Designing a minibinder against an Acinetobacter baumannii protein

The target is a Panacea domain-containing protein from Acinetobacter baumannii.

Target sequence: MNKKISAMDVANYIVWYVNNNFVDNLTLTPLKLQKVLYYVHAEYLARNNGKPLFNENVEKWQYGPVVRNVYFEFKIHGTDHIQFPHSILKVTESTDGIPSFEMIEFNEDVIESCPDTASLIKDVVDKLIEVPAFDLVEKTHQEPMWADDKVRILSGERGLVYDNAEITKYFQSNKII

Starting binder sequence: MKRIRVRLDAKITNLKTGETTYRSKEQTLSERTIRHIKDRGGKYVVDYNINGDSLLAQVLVKEL

All structures and binding outcomes described here are computational predictions, and none has been measured.

1. What happens when I37K puts a lysine into the binder's helix? Predicted binding is about the same, so the starting design remains the baseline, the best design so far on which each mutant is built. Lysine keeps isoleucine's contact with target M103 and adds a hydrogen bond to target S87. Elsewhere, the salt bridge from binder K25 to target E102 disappears, so gains and losses may cancel.

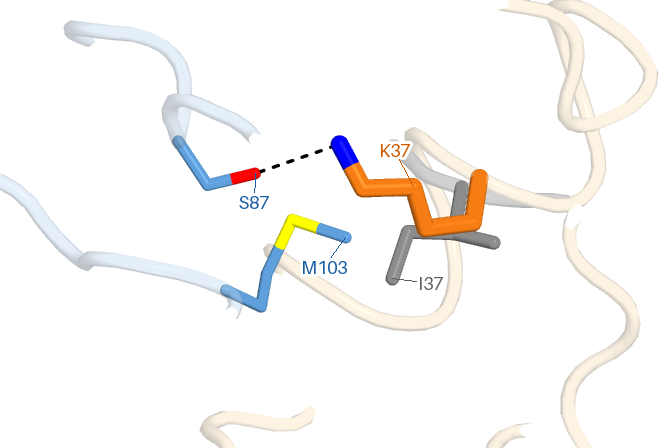
I37K is shown beside target S87 and M103, with the old side chain gray, the new one orange and target residues blue. Dashes in these pictures mark polar contacts in a single prediction; the text follows the consensus of the predictions, so the two can differ.

2. Does R23Y, on the binder's second strand, make a difference? It leaves predicted binding essentially unchanged and is not kept. Arginine hydrogen-bonds to the backbone of target I98 and P99, whereas tyrosine rests against those residues without the bonds. Packing by the ring may make up for the lost polar contacts.

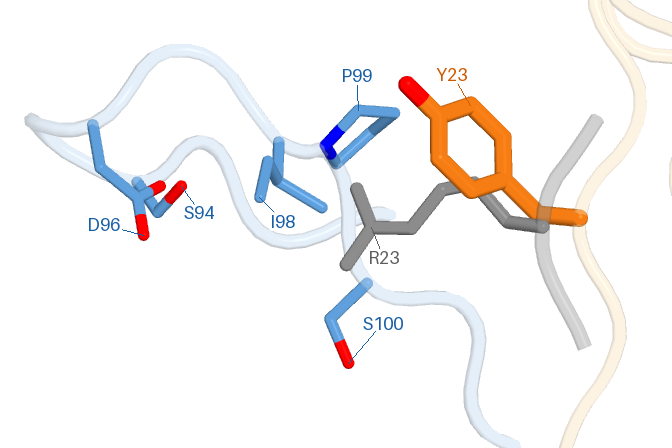
R23Y is shown with target S94, D96, I98, P99 and S100.

3. How does the binder respond to A57V on its fourth strand? The mutant is predicted to bind more tightly and becomes the baseline. Alanine touches target F101, while valine reaches target V91 instead, and binder R23 and K25 gain contact with F101. The larger, branched side chain probably fits this hydrophobic stretch of the target more snugly.

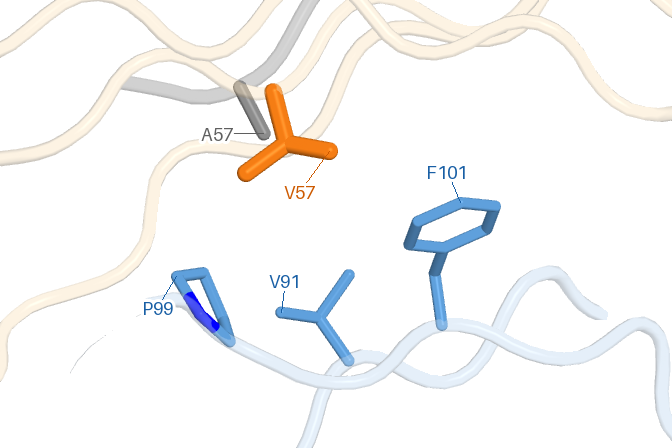
A57V is shown with target V91, P99 and F101.

4. What does K25V do on the second strand? It is predicted to strengthen binding and joins A57V in the baseline. Lysine lies against target F101 and hydrogen-bonds to its backbone, and valine retains only the packing. A nonpolar residue that favors strands may suit this aromatic neighbor better. Binder R23 also gains a salt bridge to target D96, which could contribute.

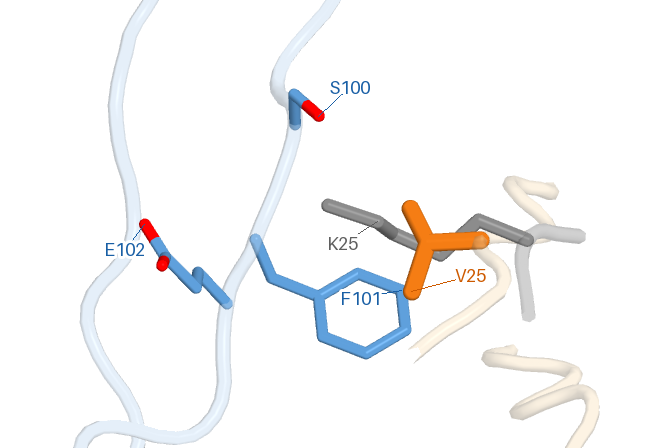
K25V is shown with target S100, F101 and E102.

5. What follows from A10P on the first strand? Binding is predicted to weaken, so alanine stays. Both residues touch target F101, though binder R23 loses its packing against target S100 and binder L55 leaves target V91. Proline restricts the backbone and lacks an amide hydrogen, so it may distort the binder's sheet.

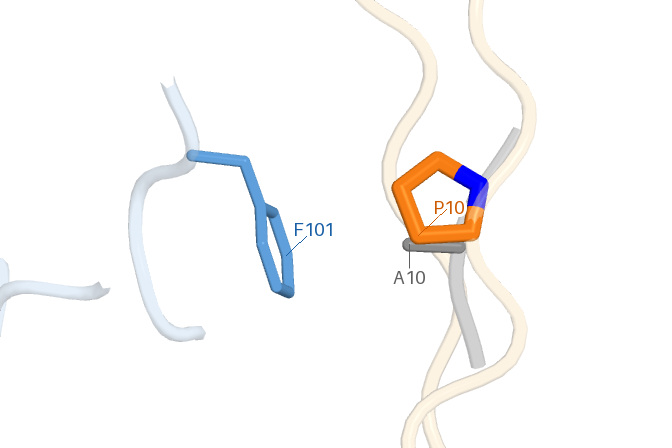
A10P is shown with target F101.

6. How does Y44I, on the third strand, compare with the baseline? This mutant is predicted to bind more weakly and is set aside. Isoleucine meets target L89 and M103 just as tyrosine does, so the contacts alone do not explain the loss. Tyrosine's flat ring may cover that surface better.

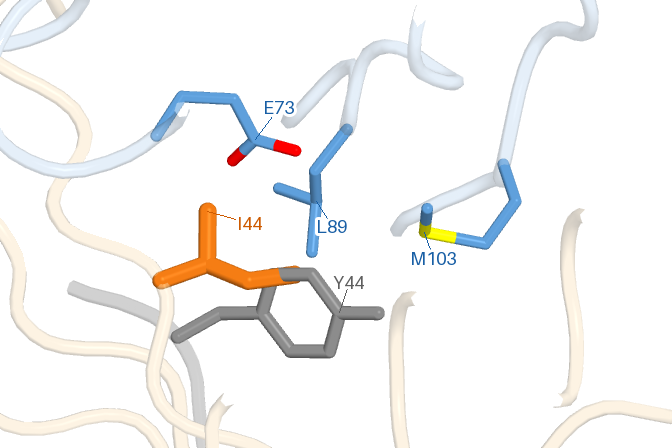
Y44I is shown with target E73, L89 and M103.

7. What about Y44R at the same position? It is predicted to weaken binding greatly, and tyrosine stays. The contacts with target L89 and M103 vanish, arginine finds no lasting partner, and the binder sits differently on the target. A charged group is probably a poor match for this nonpolar patch.

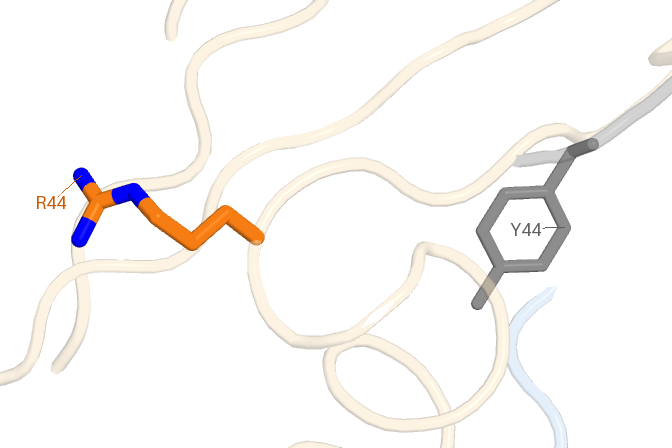
Y44R is shown with the old binder laid onto the new pose and no target residue close enough to draw.

8. What comes of L29H+V57I, which changes the second and fourth strands together? The pair is predicted to bind much more weakly and is dropped. Histidine still touches target M103 but replaces leucine's packing against target E105 with a hydrogen bond, while binder S30 loses its side-chain bond to E105. Binder V57, which contacts target L89 in the current baseline, gives way to an isoleucine against target V91 and P99. Disturbance around E105 is a plausible cause, but either mutation could be responsible.

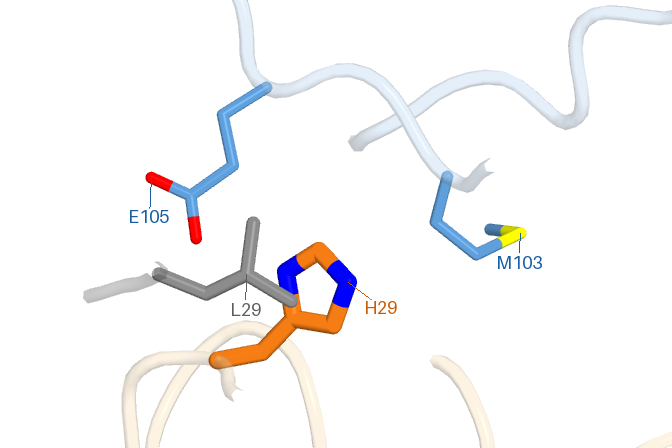
L29H is shown with target M103 and E105.

9. How does the first strand take the larger side chain of L8W? Predicted binding is far weaker, so the baseline keeps leucine. Leucine lies against target F101, but tryptophan meets target L89 and V91 with the binder in a different pose. The bulky ring may not fit the original arrangement, even though it is hydrophobic.

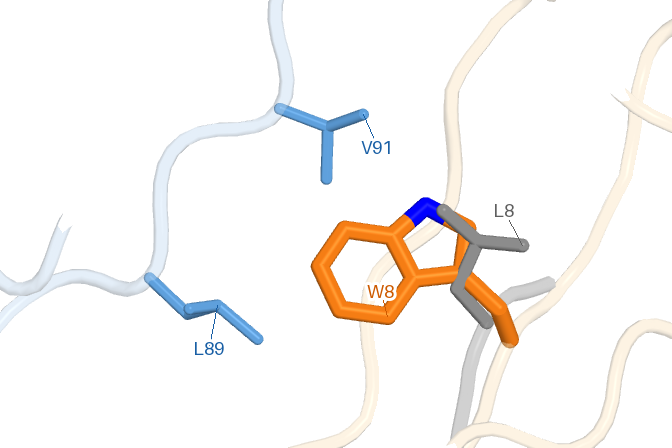
L8W is shown with target L89 and V91, with the old binder laid onto the new pose.

10. Does removing a positive charge with R23Q matter? Predicted binding hardly moves, and arginine is retained. Glutamine gives up the salt bridge to target D96 and the contact with target S100, but stays against target F101 and hydrogen-bonds to the backbone of target P99. Together with R23Y, this suggests that the position has several comparable ways to engage the target.

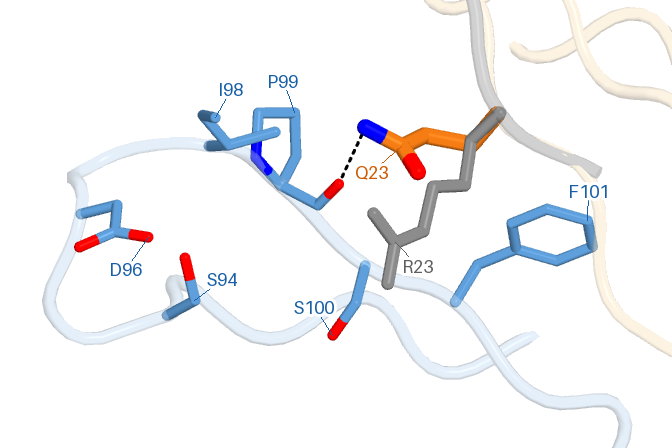
R23Q is shown with target S94, D96 and I98 through F101.

11. What is the effect of L8D+L29K? These mutations are predicted to weaken binding severely, and neither is kept. In the baseline, binder L8 touches target F101 and binder L29 touches target M103 and E105. The mutant cannot be placed reliably on the target, so its contacts are unknown. Putting charges at hydrophobic contact sites is a likely cause, though the share of each mutation is unclear.

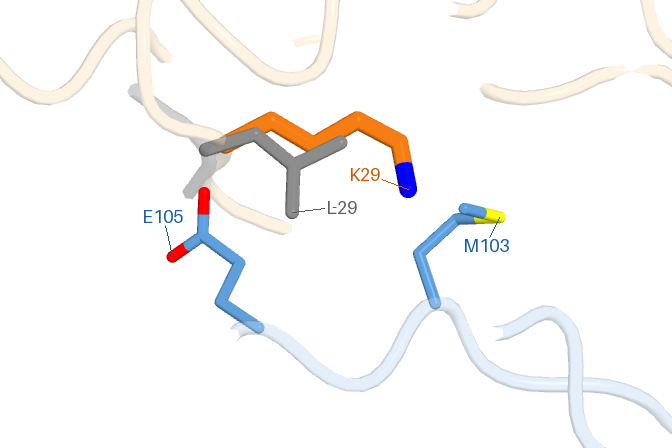
L29K is shown near target M103 and E105, with the mutant laid onto the earlier design's pose.

12. Where does D47P, on the third strand, leave the design? It is predicted to bind about as well as the baseline, which stays as it is. Neither aspartate nor proline makes sustained contact with the target, although binder T21 now touches target I98. The contrast with A10P suggests that the cost of a proline depends on where it sits.

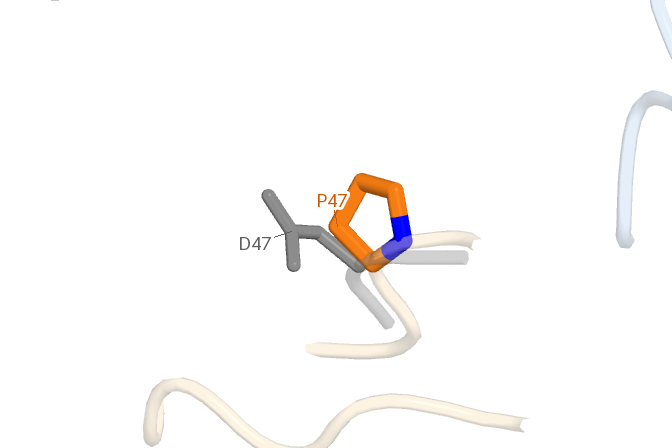
D47P is shown with no target residue close enough to draw.

13. What does L29D do on its own? The mutation is predicted to weaken binding and is discarded. Leucine's packing against target M103 and E105 is lost, and aspartate places a negative charge close to that of E105. Repulsion and reduced nonpolar contact probably both play a part.

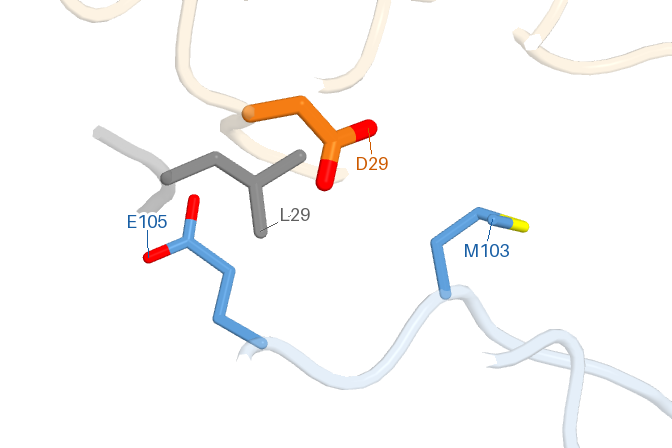
L29D is shown with target M103 and E105.

14. How does T33H+Y44W fare, with changes in the helix and third strand? The mutant is predicted to bind far more weakly, so the baseline stands. Histidine hydrogen-bonds to target S87 in place of threonine's bond to target E105, and binder L29 loses contact with target M103. Tryptophan keeps tyrosine's partners, target L89 and M103. The lost bond or the added bulk could be at fault, and this pair cannot separate them.

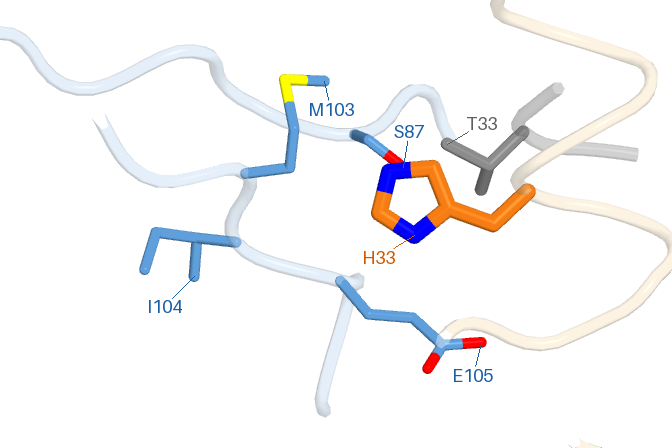
T33H is shown with target S87, M103, I104 and E105.

15. Does the longer side chain of T21M alter things on the second strand? Predicted binding stays level, and the mutation is not carried forward. Threonine only grazes target P99, while methionine settles against target I98 and P99. Binder L55 meanwhile loses contact with target V91, which may offset the extra packing on this target loop.

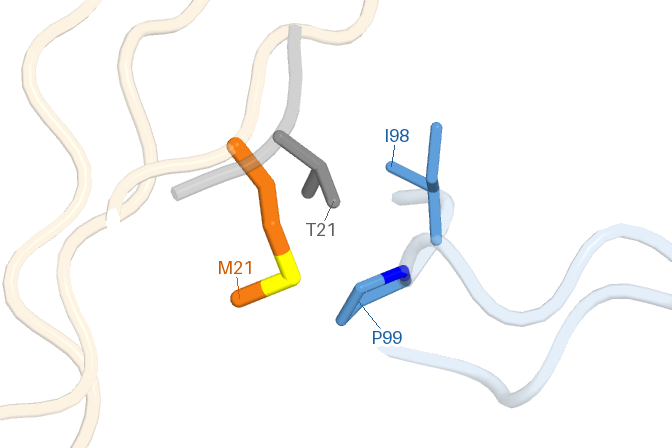
T21M is shown with target I98 and P99.

16. What happens with S30T+H36Q, in the second strand and helix? The pair is predicted to strengthen binding, and both mutations enter the baseline. Threonine preserves serine's backbone and side-chain hydrogen bonds to target E105 and adds packing against it. Where histidine only brushes target H86, glutamine hydrogen-bonds to the backbone of target P85 and S87. Binder T33 also gains contact with target S87 and M103. Either mutation, or both, may account for the gain.

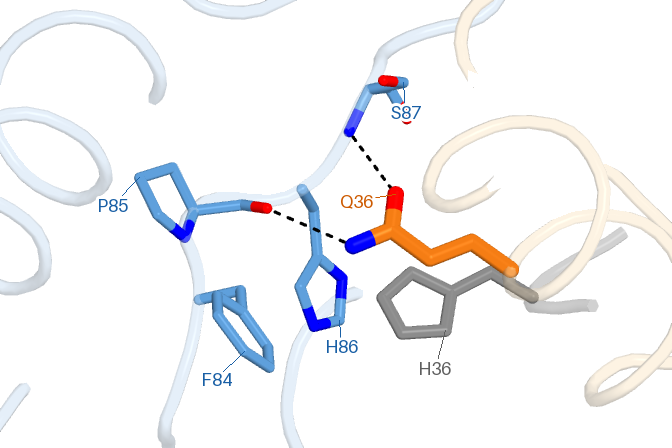
H36Q is shown with target F84, P85, H86 and S87.

17. What results when T33V swaps a hydroxyl for a methyl group in the helix? Binding is predicted to weaken sharply, so threonine stays. Valine still touches target S87 and E105 but cannot make threonine's hydrogen bonds to them, and it loses contact with target M103. Binder T30 also loses its side-chain bond to E105. Since the two side chains are similar in shape, the hydroxyl probably organizes this polar network.

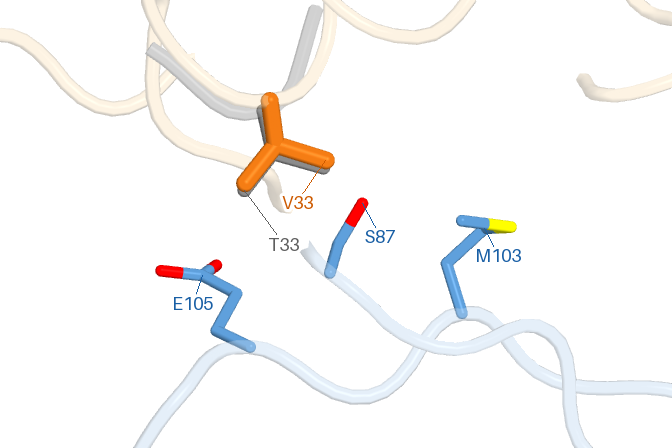
T33V is shown with target S87, M103 and E105.

18. How does L29Y+Y44M compare with the baseline? It is predicted to bind much more weakly and is not adopted. The new tyrosine keeps leucine's contacts with target M103 and E105 and hydrogen-bonds to the M103 backbone, while binder Q27 loses its own bond and packing there. Methionine still meets target L89 and M103. Tyrosine may displace Q27, but losing the ring at binder position 44 could also matter.

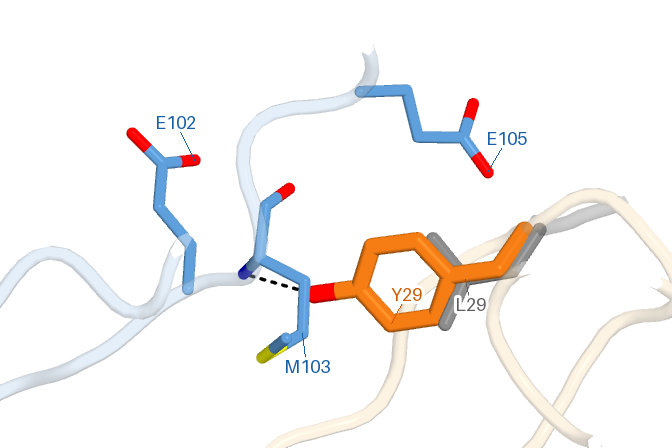
L29Y is shown with target E102, M103 and E105.

The best design is mutant 16, which carries K25V+S30T+H36Q+A57V and is predicted to bind far more tightly than the starting binder.

Final binder sequence: MKRIRVRLDAKITNLKTGETTYRSVEQTLTERTIRQIKDRGGKYVVDYNINGDSLLVQVLVKEL

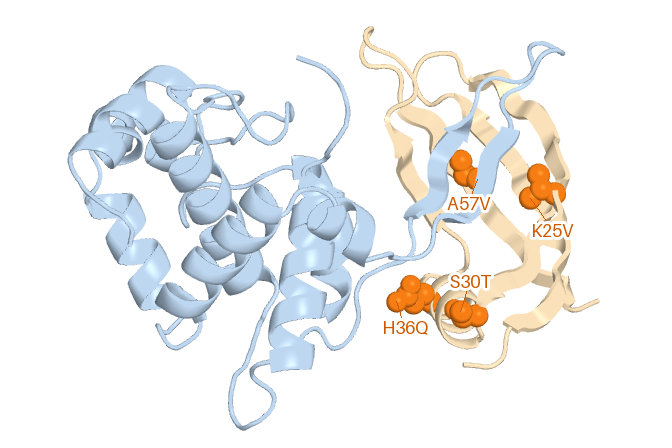
The final complex is shown with the target pale blue, the binder pale orange and the side chains that differ from the start as orange spheres.

The predictions favor a binder that covers the hydrophobic strand residues L89, V91, F101 and M103 of the target with well-fitted, largely nonpolar side chains. On the binder, that means L8, A10 and V25 against target F101, V57 near target L89 and V91, L29 against target M103, and the ring of Y44 across target L89 and M103.

Beside this patch, the predictions favor small hydroxyl-bearing residues that hydrogen-bond to target E105, most clearly binder T33. Binder T30 and Q36 are favored as a pair, with the glutamine reaching the backbone of the target loop at P85 and S87. Binder positions 21, 23, 37 and 47 tolerate the substitutions tried without a clear predicted gain.

The changes to avoid in the binder are a charge in the hydrophobic contacts, as in L29D or Y44R, tryptophan at position 8, proline at 10, isoleucine at 44 and loss of the hydroxyl at 33. Every mutant that replaces binder L8, L29, T33 or Y44 is predicted to bind more weakly, even when it forms a new hydrogen bond, so these are the side chains to preserve first.